Q: What is the target?

A: A DUF4871 domain-containing protein from Streptosporangiaceae, or possibly one domain of it.

Q: Here are the sequences.

Target: MRRTTALLACLAAAACTAPAATTTAGRTAPASPVPAAATPAATAATPATSGRAIKGGCGTGTIRTGAAPSWATEGAPPDTPYVVGTAGEVLGYLFVRPLRAGKPTSPSNKILWYVRQAGEEMRLTIHPRGADRPVVRATFPAAIGPGEIYPSTVDVPGPGCWTVEFAWGSRRDSVDLRYRR

Starting binder, a 64-residue minibinder: MRRIVEITRREFIFYIFEYLKKSDFDYSGLFKFVSGKEPLKVQVSPDKKVVFFVEDDKLYMEER

Structure prediction before any mutation:
Amino acid sequence: MRRTTALLACLAAAACTAPAATTTAGRTAPASPVPAAATPAATAATPATSGRAIKGGCGTGTIRTGAAPSWATEGAPPDTPYVVGTAGEVLGYLFVRPLRAGKPTSPSNKILWYVRQAGEEMRLTIHPRGADRPVVRATFPAAIGPGEIYPSTVDVPGPGCWTVEFAWGSRRDSVDLRYRR
Amino acid sequence: MRRIVEITRREFIFYIFEYLKKSDFDYSGLFKFVSGKEPLKVQVSPDKKVVFFVEDDKLYMEER
């Protein structure tokens, strides 16, 4: 005779039928007038990079020239090609295009990284885009020179599109780089 | 005759760019000097010797 307390669940079930079917086409059935103006501006989008895209990038690593972000312009010649990390926290100036797989010399794979907020040792974890292996790791000391730049040589063992993941302090960013044979 | 001049952060970054354009410069020596851990001299390019050092939180360049 102790089955009195099992009823509360039923109330939740009653709602399932009413809402689903009828509202599928509902409200918006309207031959409503076309709203003319008030187009939500693309300002909400982030098309906002003003540097001109050039070829040779891959994935998230579109290579650009000109109009670098203001935090990454000190001492930089204005037309040096660059990539920007997806979080907007790292920018890399490319001194060699294309980058070449292996450990090339003359020239080496020289990249100058700028960071939006400096002061920490920077760690790179590098792997092929869309794959977990192989992994390349590199570390650059904190406070190199003015503290916002990290001169580097970034080598990977094989050609393709490689994801570079950056960590310094609590900050993270990533960018893709194309390496050729 | 050595010349030692104080340089700004902007000037130092400019010299890094110029070196990166010109040669496969050994970054390891430059980074140790600029980190301020040791007052190490940094030689840049085989045909021109430029040394950067930090003293009393000021950045200097010596051209040899």
């Amino acid at each position: 005779m102790r089955r009195t307390t099992a009823l509360l669940a039923c109330l939740a079930a009653a709602a399932c039928t009413a809402p689903a079917a009828t509202t599928t086409a509902g409200r918006t059935a309207p031959a409503s007038p076309v709203p003319a103006a008030a187009t939500p501006a693309a300002t909400a989008a982030t098309p906002a990079t003003s540097g001109r895209a050039i070829k040779g990038g891959c994935g998230t690593g579109t290579i650009r020239t000109g109009a670098a972000p203001s935090w990454a312009t000190e001492g930089a010649p204005p037309d040096t090609p660059y990539v920007v990390g997806t979080a907007g926290e790292v920018l890399g100036y490319l001194f060699v295009r294309p980058l070449r797989a292996g450990k090339p010399t003359s020239p080496s794979n020289k990249i100058l990284w700028y960071v939006r907020q400096a002061g920490e040792e920077m760690r790179l974890t590098i792997h092929p885009r869309g794959a977990d292996r192989p992994v390349v790791r590199a570390t650059f000391p904190a406070a190199i020179g003015p503290g916002e730049i990290y001169p580097s040589t970034v080598d990977v063992p094989g050609p393709g599109c490689w994801t570079v993941e950056f960590a310094w302090g609590s900050r993270r960013d990533s960018v893709d780089l194309r390496y050729r044979r | 005759m050595r010349r030692i001049v104080e340089i700004t952060r902007r000037e130092f970054i400019f010299y890094i760019f110029e070196y990166l354009k010109k040669s496969d410069f050994d970054y390891s020596g430059l980074f140790k000097f600029v980190s301020g851990k040791e007052p190490l001299k940094v030689q840049v390019s085989p045909d021109k010797k430029v040394v950067f050092f930090v003293e009393d939180d000021k950045l200097y360049m010596e051209e040899r």

Where is the site?

A: It combines target strand residues, including Y93, K110, L112 and P151, with loops around E74, S108 and P146. All structures and binding outcomes here are computed, with no experiment behind them. Each mutant is built on and compared with the best design so far, called the reference. That is initially the starting binder, which has no reliable pose.

Q: True or false: with I16V/F17Y/K21L, the binder no longer binds as well as the reference.

A: True, it is predicted to bind less well. These substitutions in helix 1 trim a side chain, add a hydroxyl and remove a charge. Neither design docks convincingly, so contacts offer no explanation.

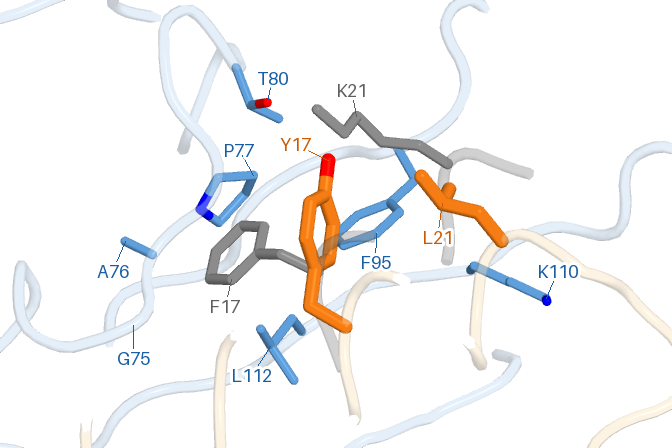
F17Y and K21L near target G75, P77, F95 and L112, with old side chains gray, new ones orange and target residues blue. Throughout, dashed lines are the polar contacts of just the one model drawn; some don't hold up in repeat predictions, and the text doesn't count them.

Q: Does S35G make this a better binder?

A: No, the prediction is about the same. Glycine removes a small polar side chain from helix 2, and the placement stays uncertain. The substitution is dropped.

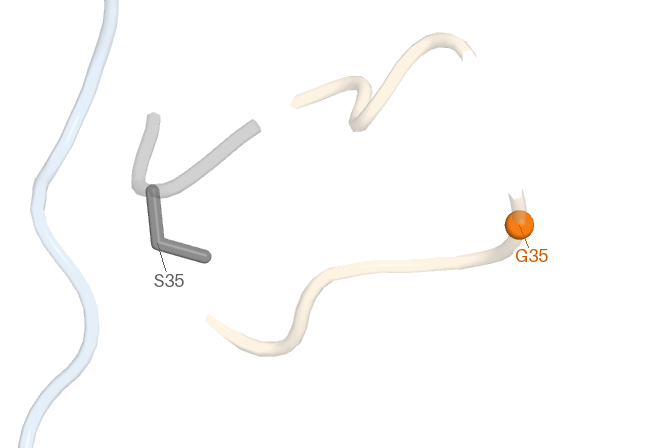
S35G, with the old binder laid onto the new pose and no target residue close enough to draw.

Q: Any binding penalty from F31Y?

A: None; it is a predicted bonus, and this mutant becomes the reference. The binder now takes a defined pose, with Y31 in helix 2 against target P141. Aromatic rings sit well on proline, but phenylalanine has a ring too, so the added hydroxyl presumably helps settle the pose.

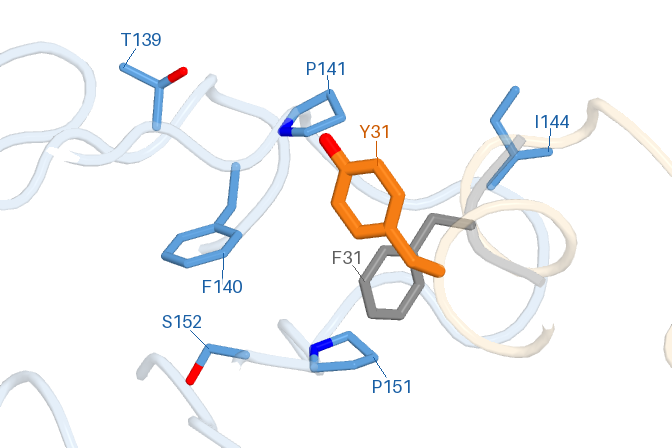
F31Y with target F140, P141, I144 and P151.

Q: Is binding impaired by E38S?

A: Yes, in the prediction it is, so E38 stays. Neither side chain at this binder loop position keeps a lasting contact with the target, which leaves the loss unexplained.

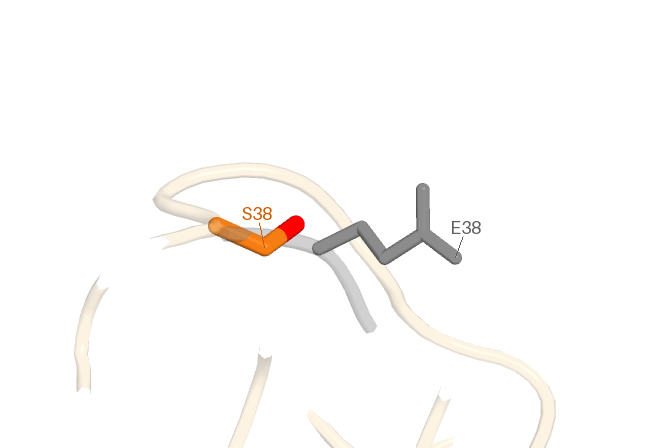
E38S, with no target residue close enough to draw.

Q: Comment on whether I13V favours or disfavours binding.

A: It strongly disfavours predicted binding. I13 in helix 1 lies against target E74 and G75, and with valine the pose becomes unreliable. Glycine has no side chain to meet the binder halfway, so isoleucine's extra carbon may be needed to reach it.

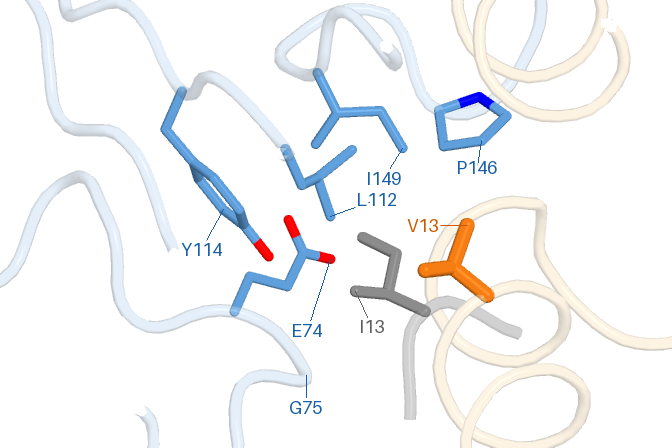
I13V laid onto the earlier pose, with target E74, G75, L112 and I149.

Q: Does Y27R leave binding intact?

A: No, it severely impairs modelled binding. Y27 in helix 2 rests on target K110, P151 and S152, and hydrogen-bonds to the backbone of I111 and S152. With arginine, no dependable pose remains. A flexible, charged side chain probably covers this patch poorly, and target K110 may repel it.

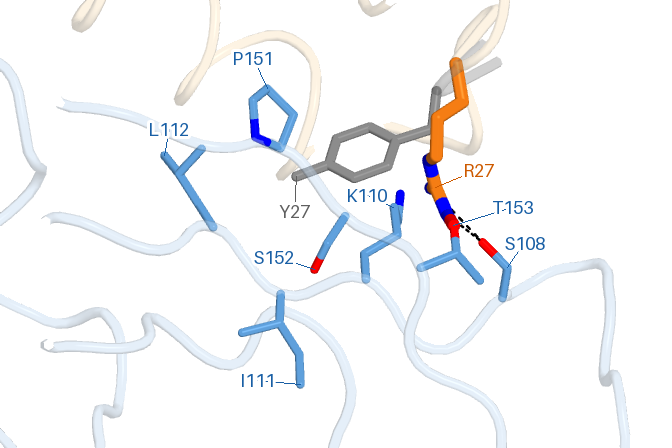
Y27R with target K110, I111, P151 and S152.

Q: True or false: with L20N/F25Y/Y31D, the binder falls behind the reference.

A: True, weaker binding is expected. Binder position 20 keeps its backbone hydrogen bond to target K110 but loses target F95. Position 25 only grazes K110, as before. D31 leaves target P141 for I144 and a hydrogen bond to the G145 backbone. The pose moves, and binder I13 and F17 shed contacts. Lost nonpolar packing is a plausible cause, but no one substitution can be blamed.

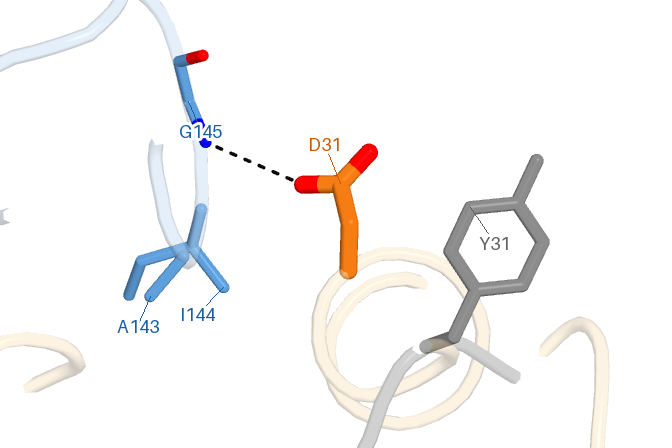
Y31D, with the old binder laid onto the new pose, beside target A143, I144 and G145.

Q: Does L20Q make this a better binder?

A: No, a far worse one by prediction. L20 in helix 1 touches target F95, while its backbone bonds to target K110. With glutamine the binder has no trustworthy placement. Like asparagine, it brings a polar amide to a spot that seems to want hydrocarbon.

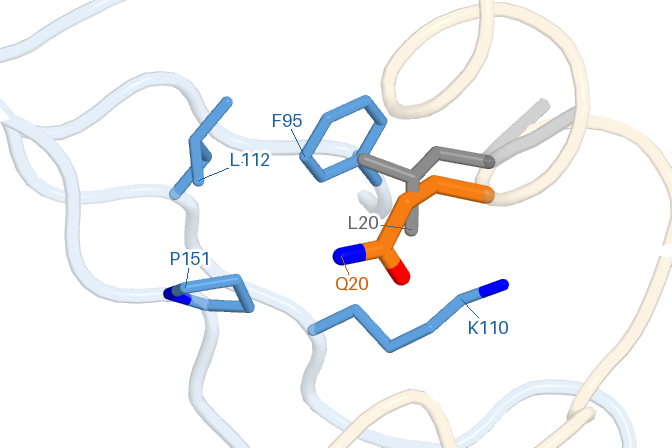
L20Q with target F95, K110, L112 and P151.

Q: Any binding penalty from R10H?

A: Yes, a predicted penalty, so R10 stays. In helix 1, arginine leans on target E74. Histidine keeps that contact, reaches G75 and adds hydrogen bonds to both. Binder F12 gains target I144, while binder Y27 loses target K110. These mostly added contacts do not explain the loss, though giving up a positive charge beside acidic E74 may matter.

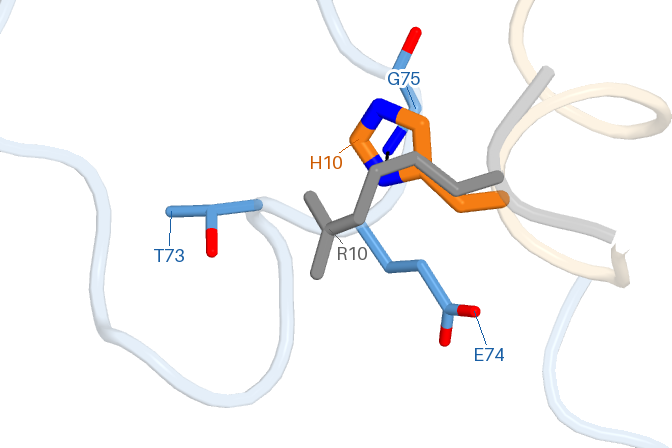
R10H with target T73, E74 and G75.

Q: Is binding impaired by L30F?

A: Not at all; predicted binding is greatly enhanced, and this is the new reference. L30 in helix 2 touches target P151, whereas phenylalanine spans both I149 and P151. Binder L20 and F25 also reach P151, and the backbone of binder R10 bonds to target E74, although binder Y27 loses target K110. The broader ring likely fills out a hydrophobic cluster around the proline.

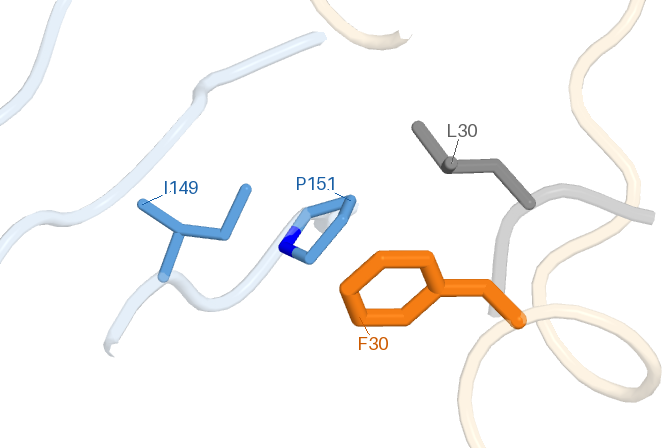
L30F with target I149 and P151.

Q: Comment on whether F25Y favours or disfavours binding.

A: It disfavours binding heavily in the model. F25, in the binder loop between the helices, contacts target P151, but tyrosine holds no steady contact. The pose shifts: helix 2 gains target A143, I144 and T153, while helix 1 loses contacts with E74, G75 and P146. The hydroxyl may fit badly at the cluster's edge.

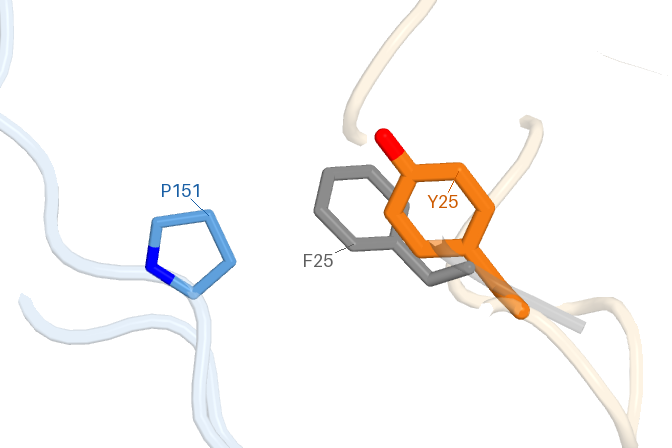
F25Y with target P151.

Q: Does L59F leave binding intact?

A: No, computed binding drops sharply. L59 in binder strand 4 meets target P146, and phenylalanine does not. The binder moves, also losing its F12 contact with P146, its I13 contact with I149 and its R10 backbone bond to E74. Leucine's particular shape seems to matter here.

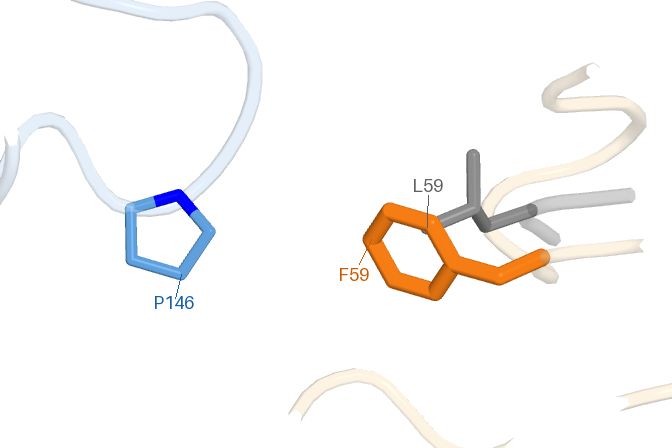
L59F with target P146.

Q: True or false: with F12Y/Y31V/L59I, the binder no longer matches the reference.

A: True, it is predicted to bind far less well. Binder positions 12 and 59 both lose target P146. In the reference, Y31 covers target F140, P141, Y150 and P151 and hydrogen-bonds to the P151 backbone; little valine keeps only P141. Binder R9 gains a bond to the P146 backbone, but L20, Y27 and F30 lose contacts. Any of the substitutions could contribute.

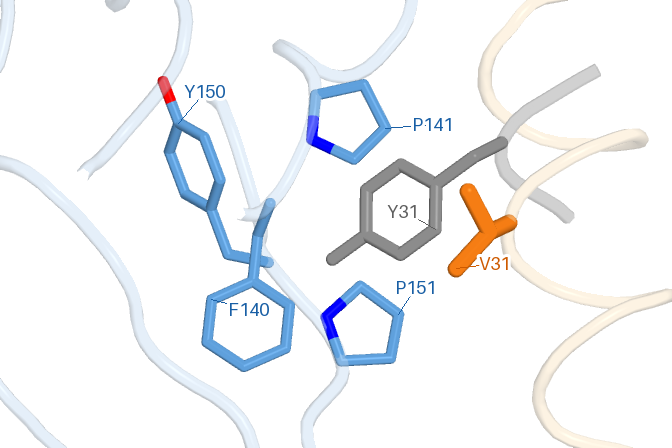
Y31V with target F140, P141, Y150 and P151.

Q: Does R10K/F17E/L59H make this a better binder?

A: No, the prediction is much worse, with no credible pose. In the reference, R10 contacts target E74, L59 contacts P146, and F17 nestles in a largely nonpolar patch including P77, Y93, F95, L112 and Y114. Burying glutamate there should be costly, though its effect cannot be separated from the others.

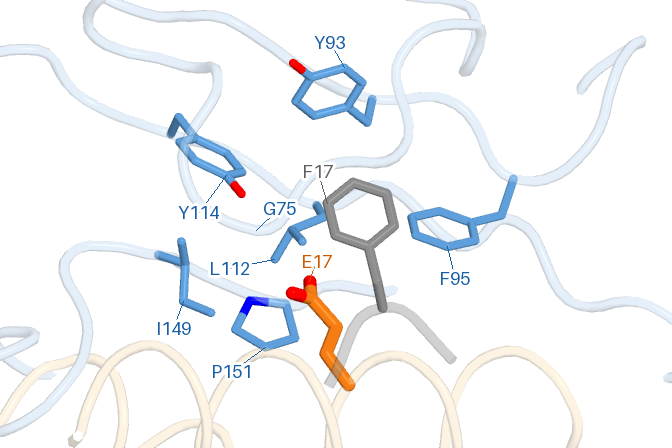
F17E laid onto the earlier pose, with target Y93, F95, L112 and Y114.

Q: Any binding penalty from Y27I/S35Q/V54L?

A: None; the model gives a bonus, and all three enter the reference. Binder I27 still touches target P151 and S152, without tyrosine's hydrogen bonds to S152 and T153. Q35 rests on target P141, which serine only brushed. L54 in strand 3 reaches target P146, where valine had no steady contact. Binder F25 loses P151. Added packing may outweigh these losses, but the credit cannot be divided.

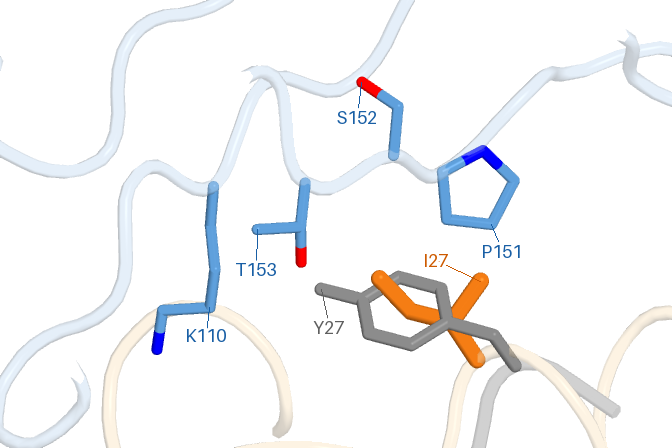
Y27I with target K110, P151, S152 and T153.

Q: Is binding impaired by D24E?

A: No, predicted binding is preserved. D24, in the binder loop, hydrogen-bonds to target S108. The longer glutamate keeps that bond and adds others to the S106 and S108 backbone, while binder R9 bonds to the target G147 backbone. They bring no clear gain, perhaps because water satisfies these groups equally well. D24 stays.

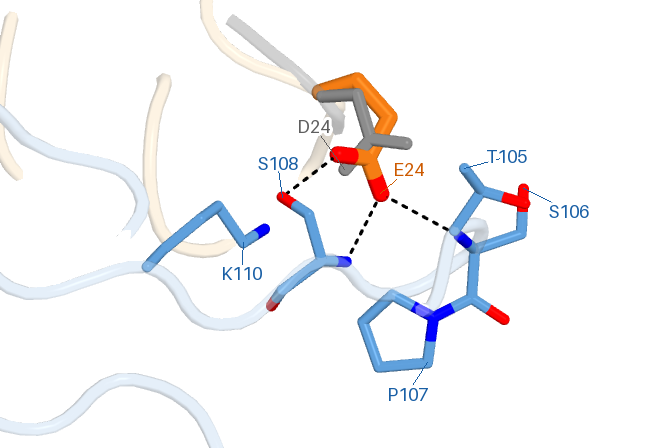
D24E with target S106, P107 and S108.

Q: Which design is best overall?

A: The one carrying Y27I/L30F/F31Y/S35Q/V54L. It has a confidently modelled interface and is predicted to bind far better than the start.

Its sequence: MRRIVEITRREFIFYIFEYLKKSDFDISGFYKFVQGKEPLKVQVSPDKKVVFFLEDDKLYMEER

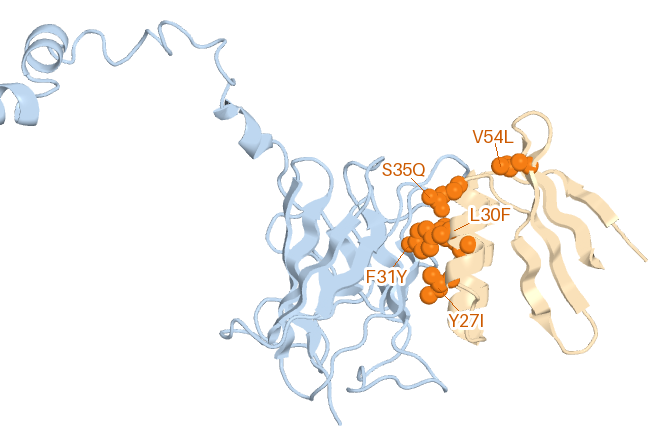
The final complex, with the target pale blue, the binder pale orange and side chains that differ from the start as orange spheres.

Q: What does this target want from a binder?

A: The predictions favour a broad nonpolar face. In helix 1, that means isoleucine at 13 against target G75 and I149, phenylalanine at 17 among P77, Y93, F95 and L112, and leucine at 20 on F95 and P151. In helix 2, they favour phenylalanine at 30 across target I149 and P151, and tyrosine at 31 between P141 and P151. Position 27 can be tyrosine or, with its accompanying substitutions, isoleucine. Binder F12, F33, L54 and L59 surround target P146.

Polar contacts complete the interface. Binder R9 forms a salt bridge with target E74, R10 lies alongside, and either acidic residue at 24 reaches target S108. Binder backbone groups bond to target K110, I144 and G145.

The predictions argue against shortening I13, putting an amide at 20, arginine at 27 or histidine at 10, adding a hydroxyl to F25, or replacing L59. Extra hydrogen bonds alone do not ensure better predicted binding.